# Changing a minibinder against a Cupriavidus YbjN domain-containing protein

The target is a YbjN domain-containing protein from Cupriavidus.

Target sequence: MNQYAEQFKDFLEKALADPELAAVAQPGQDFEADSFRCFALQTVYGTVLIDTSYGFVNSRFVSIVTFSWLRKLGEGDLQKAVVLTVYLNQHGAMTIDSDGSFQWAFGRDDAQDKELAWRVLGHLFMGIEAQLSRLTTSF

Starting minibinder: SKEELELAVNFFIFMARFFELYFGDVNPEDIERLRELAEEIRRLLKENADPEEVEKALRRLRRMFRKVLRKVRRYMRSR

Predicted complex (target, then binder):
Amino acid sequence: MNQYAEQFKDFLEKALADPELAAVAQPGQDFEADSFRCFALQTVYGTVLIDTSYGFVNSRFVSIVTFSWLRKLGEGDLQKAVVLTVYLNQHGAMTIDSDGSFQWAFGRDDAQDKELAWRVLGHLFMGIEAQLSRLTTSF
Amino acid sequence: SKEELELAVNFFIFMARFFELYFGDVNPEDIERLRELAEEIRRLLKENADPEEVEKALRRLRRMFRKVLRKVRRYMRSR
Repeated sequence: MNQYAEQFKDFLEKALADPELAAVAQPGQDFEADSFRCFALQTVYGTVLIDTSYGFVNSRFVSIVTFSWLRKLGEGDLQKAVVLTVYLNQHGAMTIDSDGSFQWAFGRDDAQDKELAWRVLGHLFMGIEAQLSRLTTSF
Repeated sequence: SKEELELAVNFFIFMARFFELYFGDVNPEDIERLRELAEEIRRLLKENADPEEVEKALRRLRRMFRKVLRKVRRYMRSR
């Protein structure tokens, strides 16, 4: 199962080499935490952490990729807020719907991968904006 | 700062294209205006326009972005 998280990371890093995507997000440093499945994106909103875990969707084993936005609260405390969840199946397909079909395959076609990365980032940013609108200011 | 504004403009242009591609039926006139406002700010930054003019344009852009985003979220909740 770790290979699907690594394949997803590779997919995203490859897509972010495209100038249009690089303008809004860039790969951050890989963390040397306890987990190889933790890495980062640097965005206009700051750092987004990407963590992978496992679970079941409709009785099928999946990887769960969680995007967490780091925000600073007051006296130097950092809060992680989950802003997007992506589900990966064993066939290299993904969905953002926990009850949906795994309709978006990655790692097969460069044009399709670019479109998919665009979709993932757009949903990520919508998730961050939902957190901001609950608080106070956006930029 | 000018660098922060350029990053914000890149973000709004990206989001306008995202809305157009995947939510094109949701208020297409406002999505078009969103892109136009972002491009206008990019032009103003290149020309070193008066910061007050840039900030006024940015407030318009943010207002339009929130309007489009609200409608996209409503659309996503409906089937």

All structures and binding effects described here are computed, not measured.

## Phe12→Ala/Arg62→Leu/Arg73→Phe

Binder Phe12, in helix 1, and Arg62, in helix 3, both rest against target Phe139. Arg62 also hydrogen-bonds to that residue's backbone, as Arg73 does to target Met126 while touching Ala130.

This variant comes out far behind in the prediction. Ala12 and Leu62 make no lasting contact, while Phe73 lies against target Met126, Glu129 and Ala130. Neither new helix 3 side chain can donate a hydrogen bond, which may contribute. The starting design remains the parent sequence.

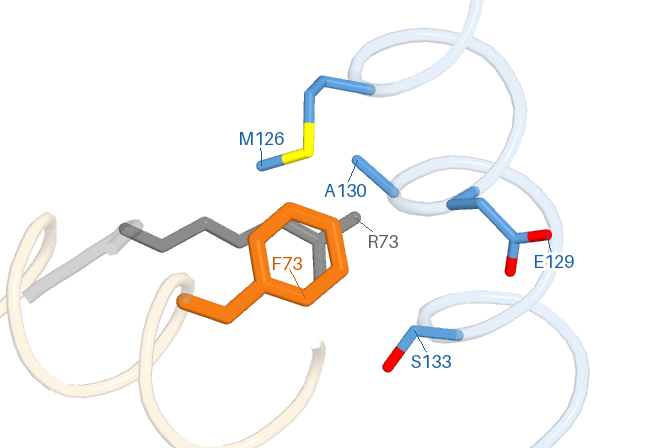
Arg73→Phe near target Met126, Glu129, Ala130 and Ser133, with the old side chain gray, the new one orange and target residues blue. In every panel, a dashed line is a polar contact in that particular model; the text follows the consensus of the predictions, so the two can differ.

## Phe12→Asn/Phe18→Tyr

Binder Phe12 touches target Phe139, while Phe18, also in helix 1, sits among target Trp118, Arg119, Gly122, His123 and Met126.

The pair is computed to be unfavorable and is dropped. Tyr18 keeps those neighbors and adds a hydrogen bond to His123, but Asn12 loses Phe139. Either that loss or the cost of burying a hydroxyl could outweigh the new bond.

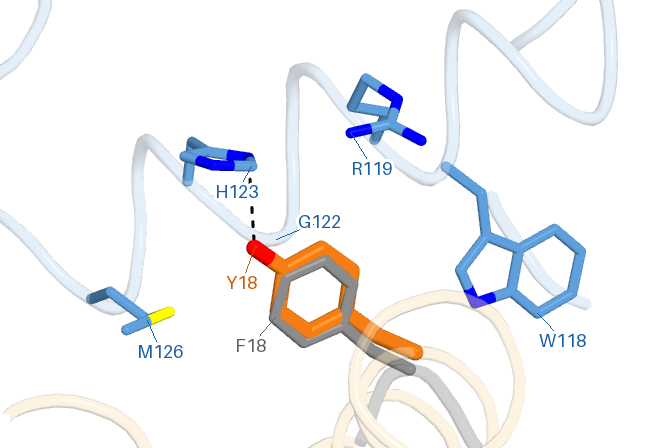
Phe18→Tyr among target Trp118, Arg119, Gly122, His123 and Met126.

## Glu4→Arg/Ala8→Phe/Arg17→Lys

In binder helix 1, Glu4 has no steady partner and Ala8 touches target Phe139. Arg17 forms a salt bridge with target Glu20 and leans on Trp118.

Together the changes are predicted to stabilize the complex, giving a new parent sequence. Arg4 hydrogen-bonds to the backbone of target Val44, Phe8 packs against that valine, and Lys17 preserves the arginine's contacts. A better grip on the Val44 loop is a plausible explanation, even though binder Arg62 stops packing against Phe139.

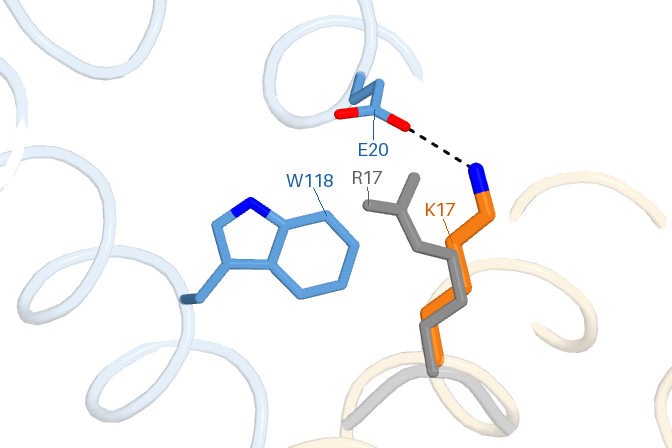
Arg17→Lys beside target Glu20 and Trp118.

## Leu7→Ala/Tyr22→Phe

Binder Leu7 only grazes target Val44. Tyr22, at the end of helix 1, contacts target Glu115 and Arg119 and hydrogen-bonds to the Glu115 backbone.

The variant comes out ahead in the prediction, and both changes carry forward. Ala7 stays marginal. Phe22 gives up the hydrogen bond but keeps both neighbors and adds target Trp118, which binder Leu21 now also reaches. Nonpolar packing around the tryptophan may be worth more than the lost bond.

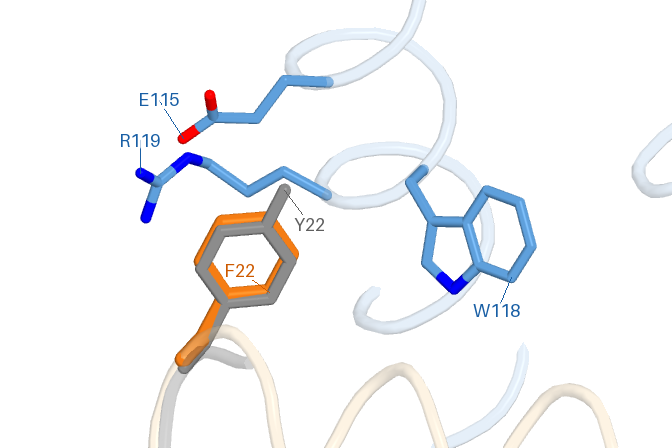
Tyr22→Phe beside target Glu115, Trp118 and Arg119.

## Phe14→Glu/Phe18→Met/Phe23→Tyr

Binder Phe14 nestles among target Leu21, Val24, Trp118, Leu121, Gly122 and Phe125. Phe18 occupies the adjoining patch, and Phe23, in the loop after helix 1, touches target Met126.

The changes are predicted to diminish binding severely, so the parent sequence stays. The model finds no reliable placement for the binder. Putting charged Glu14 in a hydrophobic pocket is the likeliest cause, though it is not tested alone.

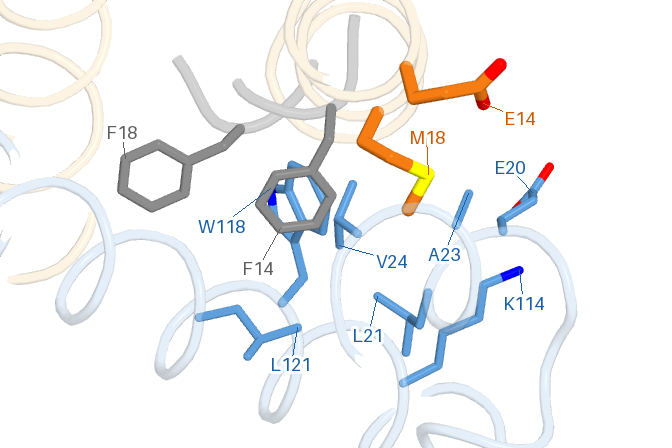
Phe14→Glu/Phe18→Met near target Glu20, Leu21, Val24, Trp118 and Leu121.

## Phe18→Val/Leu21→Thr

Binder Phe18 spans the target helix from Trp118 to Met126, and binder Leu21 covers Trp118.

This pair falls behind in the prediction and is set aside. Val18 reaches only Trp118 and Gly122, and Thr21 has no steady partner. Binder Phe14 also loses target Gly122, and Met76 loses His123. The shorter side chains probably leave the surface underfilled.

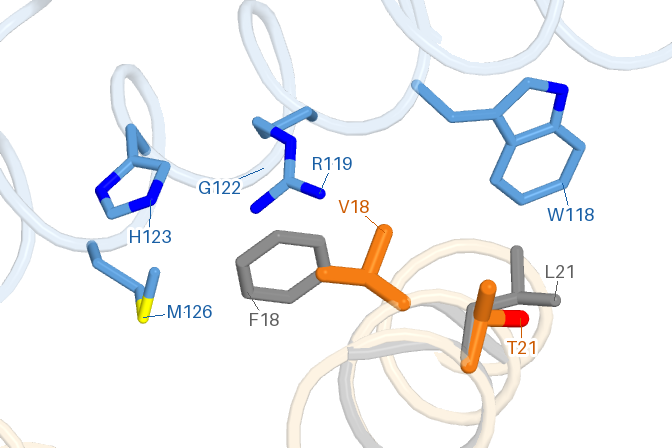
Phe18→Val/Leu21→Thr facing target Trp118, Arg119, Gly122, His123 and Met126.

## Phe11→Asn/Met15→Leu/Leu21→Lys

Binder Phe11 bridges target Val44, Tyr45 and Phe125. Met15 also touches Phe125, and binder Leu21 rests on Trp118.

The combination is computed to be strongly unfavorable and is discarded. All three replacements keep their neighbors, and Asn11 even hydrogen-bonds to Tyr45. Elsewhere, some contacts form and others break. The contacts alone do not explain so large a drop, although polar groups may suit these hydrophobic surfaces poorly.

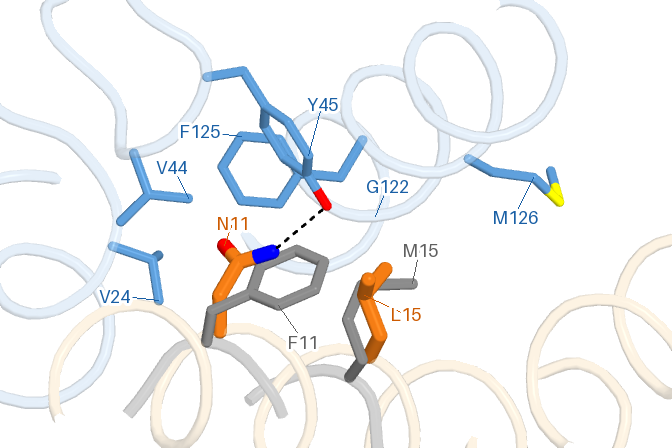
Phe11→Asn/Met15→Leu near target Val44, Tyr45, Phe125 and Met126.

## Phe11→Trp/Phe18→Val/Phe65→Trp

Binder Phe11 lies between the target's Val44 loop and Phe125, Phe18 sits over Gly122, and Phe65, in helix 3, meets target Glu129.

The variant is predicted to destabilize the complex greatly, leaving the parent sequence unchanged. No dependable binding arrangement emerges. An earlier variant containing Val18 still docked, so the bulky tryptophans may add crowding to the gap that valine leaves.

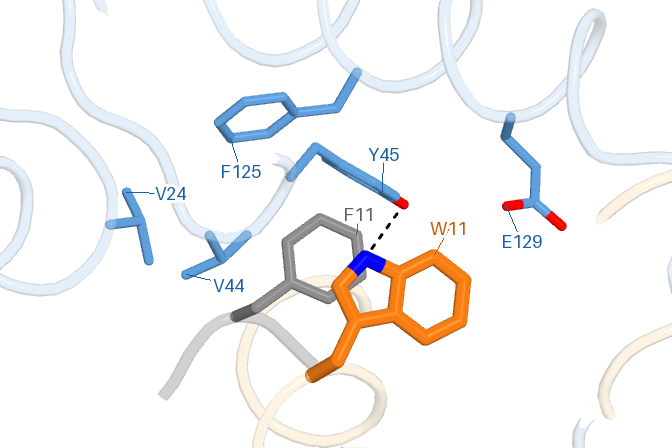
Phe11→Trp near target Val24, Val44, Tyr45, Phe125 and Glu129.

## Met15→His/Phe18→Met/Phe65→Leu

Binder Met15 contacts target Phe125, Phe18 covers the stretch around Gly122, and Phe65 touches Glu129.

The prediction puts this variant far behind, and it is not kept. Its position on the target is uncertain, so new contacts cannot be read. Removing two phenylalanine rings while making position 15 more polar plausibly erodes the hydrophobic face.

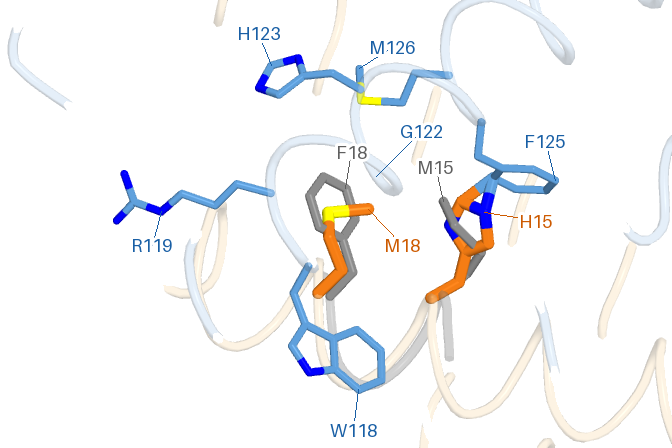
Met15→His/Phe18→Met facing target Trp118, Gly122, His123, Phe125 and Met126.

## Phe11→Trp/Leu21→Gln/Phe23→Trp

Binder Phe11 meets target Val44, Tyr45 and Phe125, while binder Leu21 and Phe23 touch Trp118 and Met126, respectively.

A steep loss of binding is predicted, and the parent sequence stands. Again the model cannot settle on a complex. Both variants containing Trp11 behave this way, suggesting limited room there, though each carries other changes.

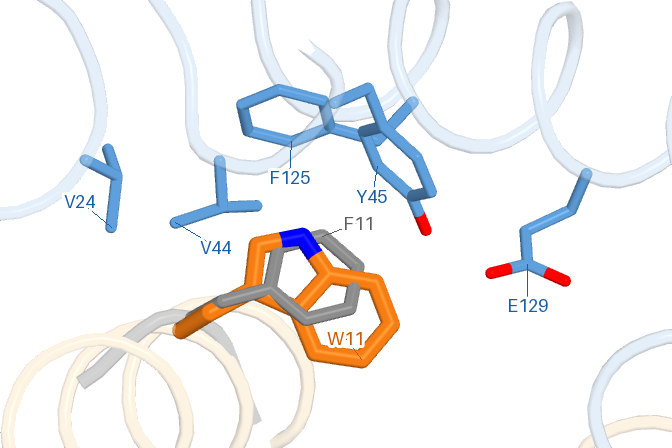
Phe11→Trp beside target Val44, Tyr45 and Phe125.

## Phe12→Tyr/Leu21→Met/Arg66→Asn

Binder Leu21 rests on target Trp118. In the current parent sequence, neither Phe12 nor helix 3's Arg66 has a steady target contact.

These changes are predicted to boost binding and become part of the parent sequence. Met21 touches both Trp118 and Glu115, and binder Arg62 gains a salt bridge with target Glu129. Methionine's longer, flexible chain may fit this edge better. Tyr12 and Asn66 stay off the target, but could help indirectly.

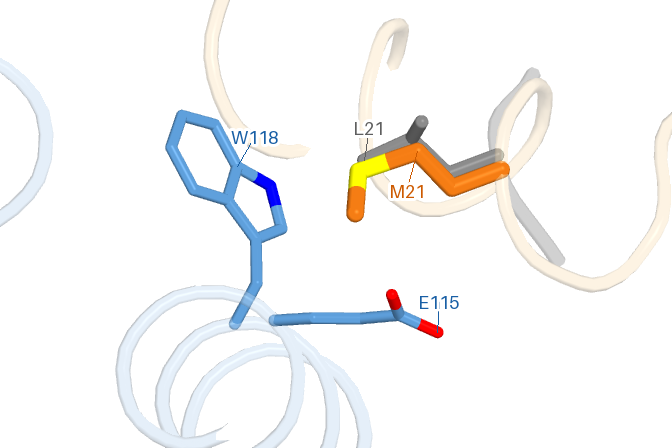
Leu21→Met beside target Glu115 and Trp118.

## Met15→Gln/Phe18→Thr

Binder Met15 lies against target Phe125, and Phe18 fills the patch bounded by Trp118, His123 and Met126.

The pair is computed to be highly unfavorable and is not carried forward. The binder shifts, both new side chains merely brush the target, and the salt bridge from binder Arg62 disappears. These polar replacements probably cannot hold the hydrophobic center together.

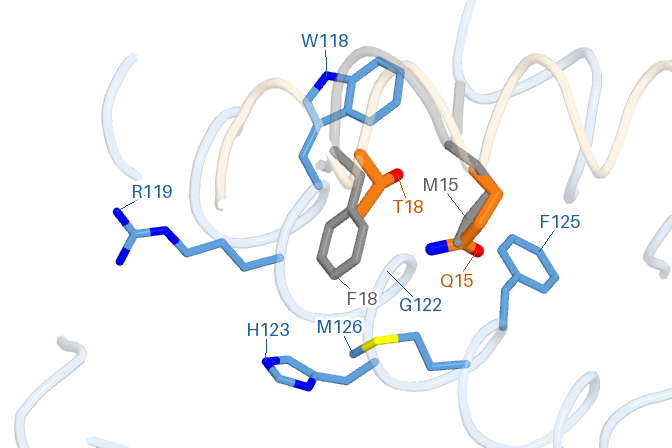
Met15→Gln/Phe18→Thr facing target Trp118, Gly122, His123, Phe125 and Met126.

## Phe14→Val/Lys17→Tyr/Phe22→Gln

Binder Phe14 fills its hydrophobic pocket, with its backbone hydrogen-bonded to target Trp118. Lys17 pairs with target Glu20, and both it and Phe22 flank Trp118.

This variant trails far behind in the prediction, so the parent sequence is retained. No trustworthy docking results. Valine is probably too small for the pocket, tyrosine cannot form the salt bridge, and glutamine lacks a ring to pack, but their effects cannot be separated.

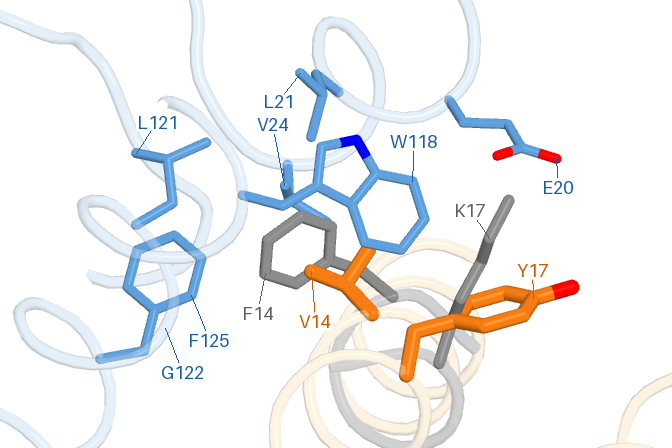
Phe14→Val/Lys17→Tyr near target Glu20, Leu21, Val24, Trp118, Leu121 and Phe125.

## Phe11→Asn/Lys17→Asn/Phe22→Tyr

Binder Phe11 contacts target Val44, Tyr45 and Phe125. Lys17 pairs with Glu20, and Phe22 meets Glu115, Trp118 and Arg119.

Marked destabilization of the complex is predicted, and the changes are dropped. The binder moves: Asn11 retains only Tyr45, Asn17 loses its partners, and Tyr22 just skims Trp118. Weakening both ends of helix 1's contact surface likely lets it slip.

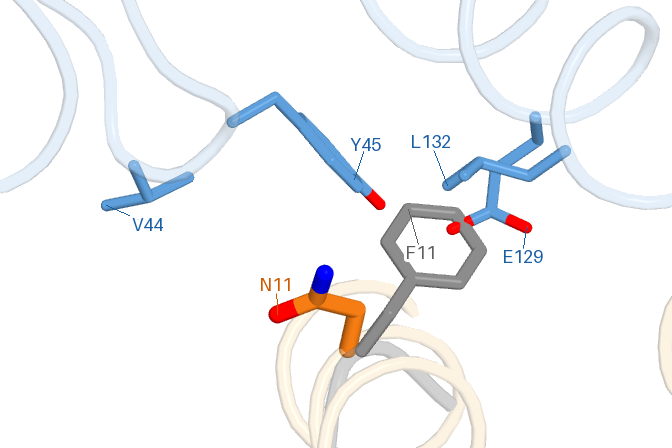
Phe11→Asn near target Val44, Tyr45, Glu129 and Leu132, with the old binder overlaid on the new pose.

## Asn10→Ser/Phe22→Met/Arg62→Lys

Binder Asn10 touches target Ala23, Phe22 lies against Glu115, Trp118 and Arg119, and Arg62 pairs with Glu129.

The variant is predicted to diminish binding sharply and is not adopted. Ser10 makes only faint contact, Met22 keeps just Arg119, and Lys62 forms no steady salt bridge despite its charge. Binder Phe18 also loses Trp118, so thinner packing around that tryptophan may contribute.

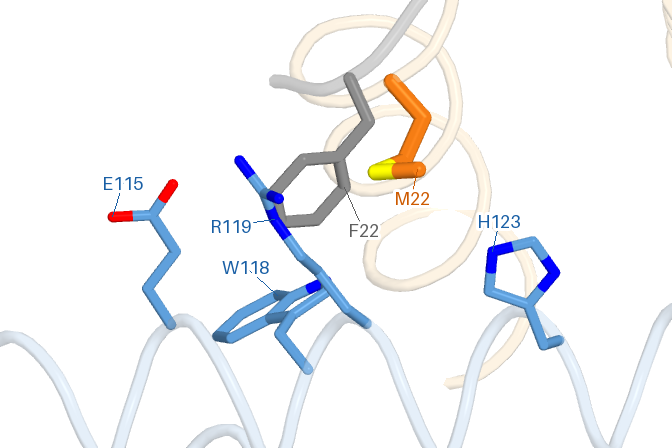
Phe22→Met near target Glu115, Trp118, Arg119 and His123.

## Phe8→Met/Asn10→His/Phe23→His

Binder Phe8 touches target Val44, Asn10 touches Ala23, and Phe23 touches Met126.

These changes are computed to be very unfavorable, and the parent sequence stays. His10 keeps Ala23, but Met8 loses Val44, and binder His23 leaves Met126 and only grazes target His123. The outlying phenylalanines may therefore matter more than their modest contacts suggest.

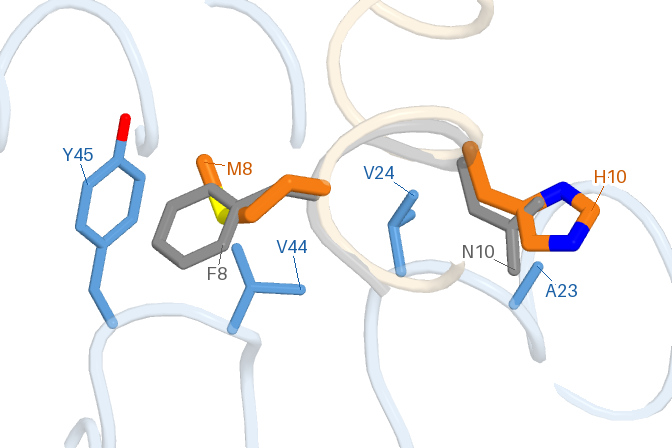
Phe8→Met/Asn10→His near target Ala23, Val24, Val44 and Tyr45.

## The best design and what the target favors

The best design combines Glu4→Arg/Ala8→Phe/Arg17→Lys, Leu7→Ala/Tyr22→Phe and Phe12→Tyr/Leu21→Met/Arg66→Asn. It comes out far ahead of the start in the prediction, with a confidently modelled interface.

Final sequence: SKERLEAFVNFYIFMAKFFEMFFGDVNPEDIERLRELAEEIRRLLKENADPEEVEKALRRLRRMFNKVLRKVRRYMRSR

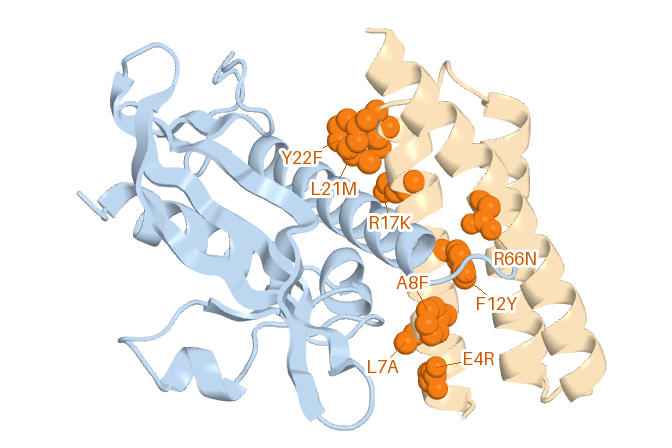
The final complex, with the target pale blue, the binder pale orange and side chains that differ from the start shown as orange spheres.

Because every variant combines changes, preferences at single positions remain inferences. The predictions favor a hydrophobic helix 1 face built on binder Phe11, Phe14, Met15 and Phe18, covering the target helix from Trp118 to Met126 along with nearby Val24, Val44 and Tyr45. At its edges, they favor binder Phe8 against target Val44, Met21 and Phe22 against Trp118, and Phe23 against Met126.

Around this center, the favored design pairs binder Lys17 with target Glu20 and Arg62 with Glu129. Its helix 3 adds packing through Phe65, Leu69 and Met76, and a hydrogen bond from Arg73 to the target's Met126 backbone.

The predictions argue against shrinking the central phenylalanines, putting polar or charged groups in the hydrophobic center, enlarging position 11 to tryptophan, or trading close packing for an extra hydrogen bond.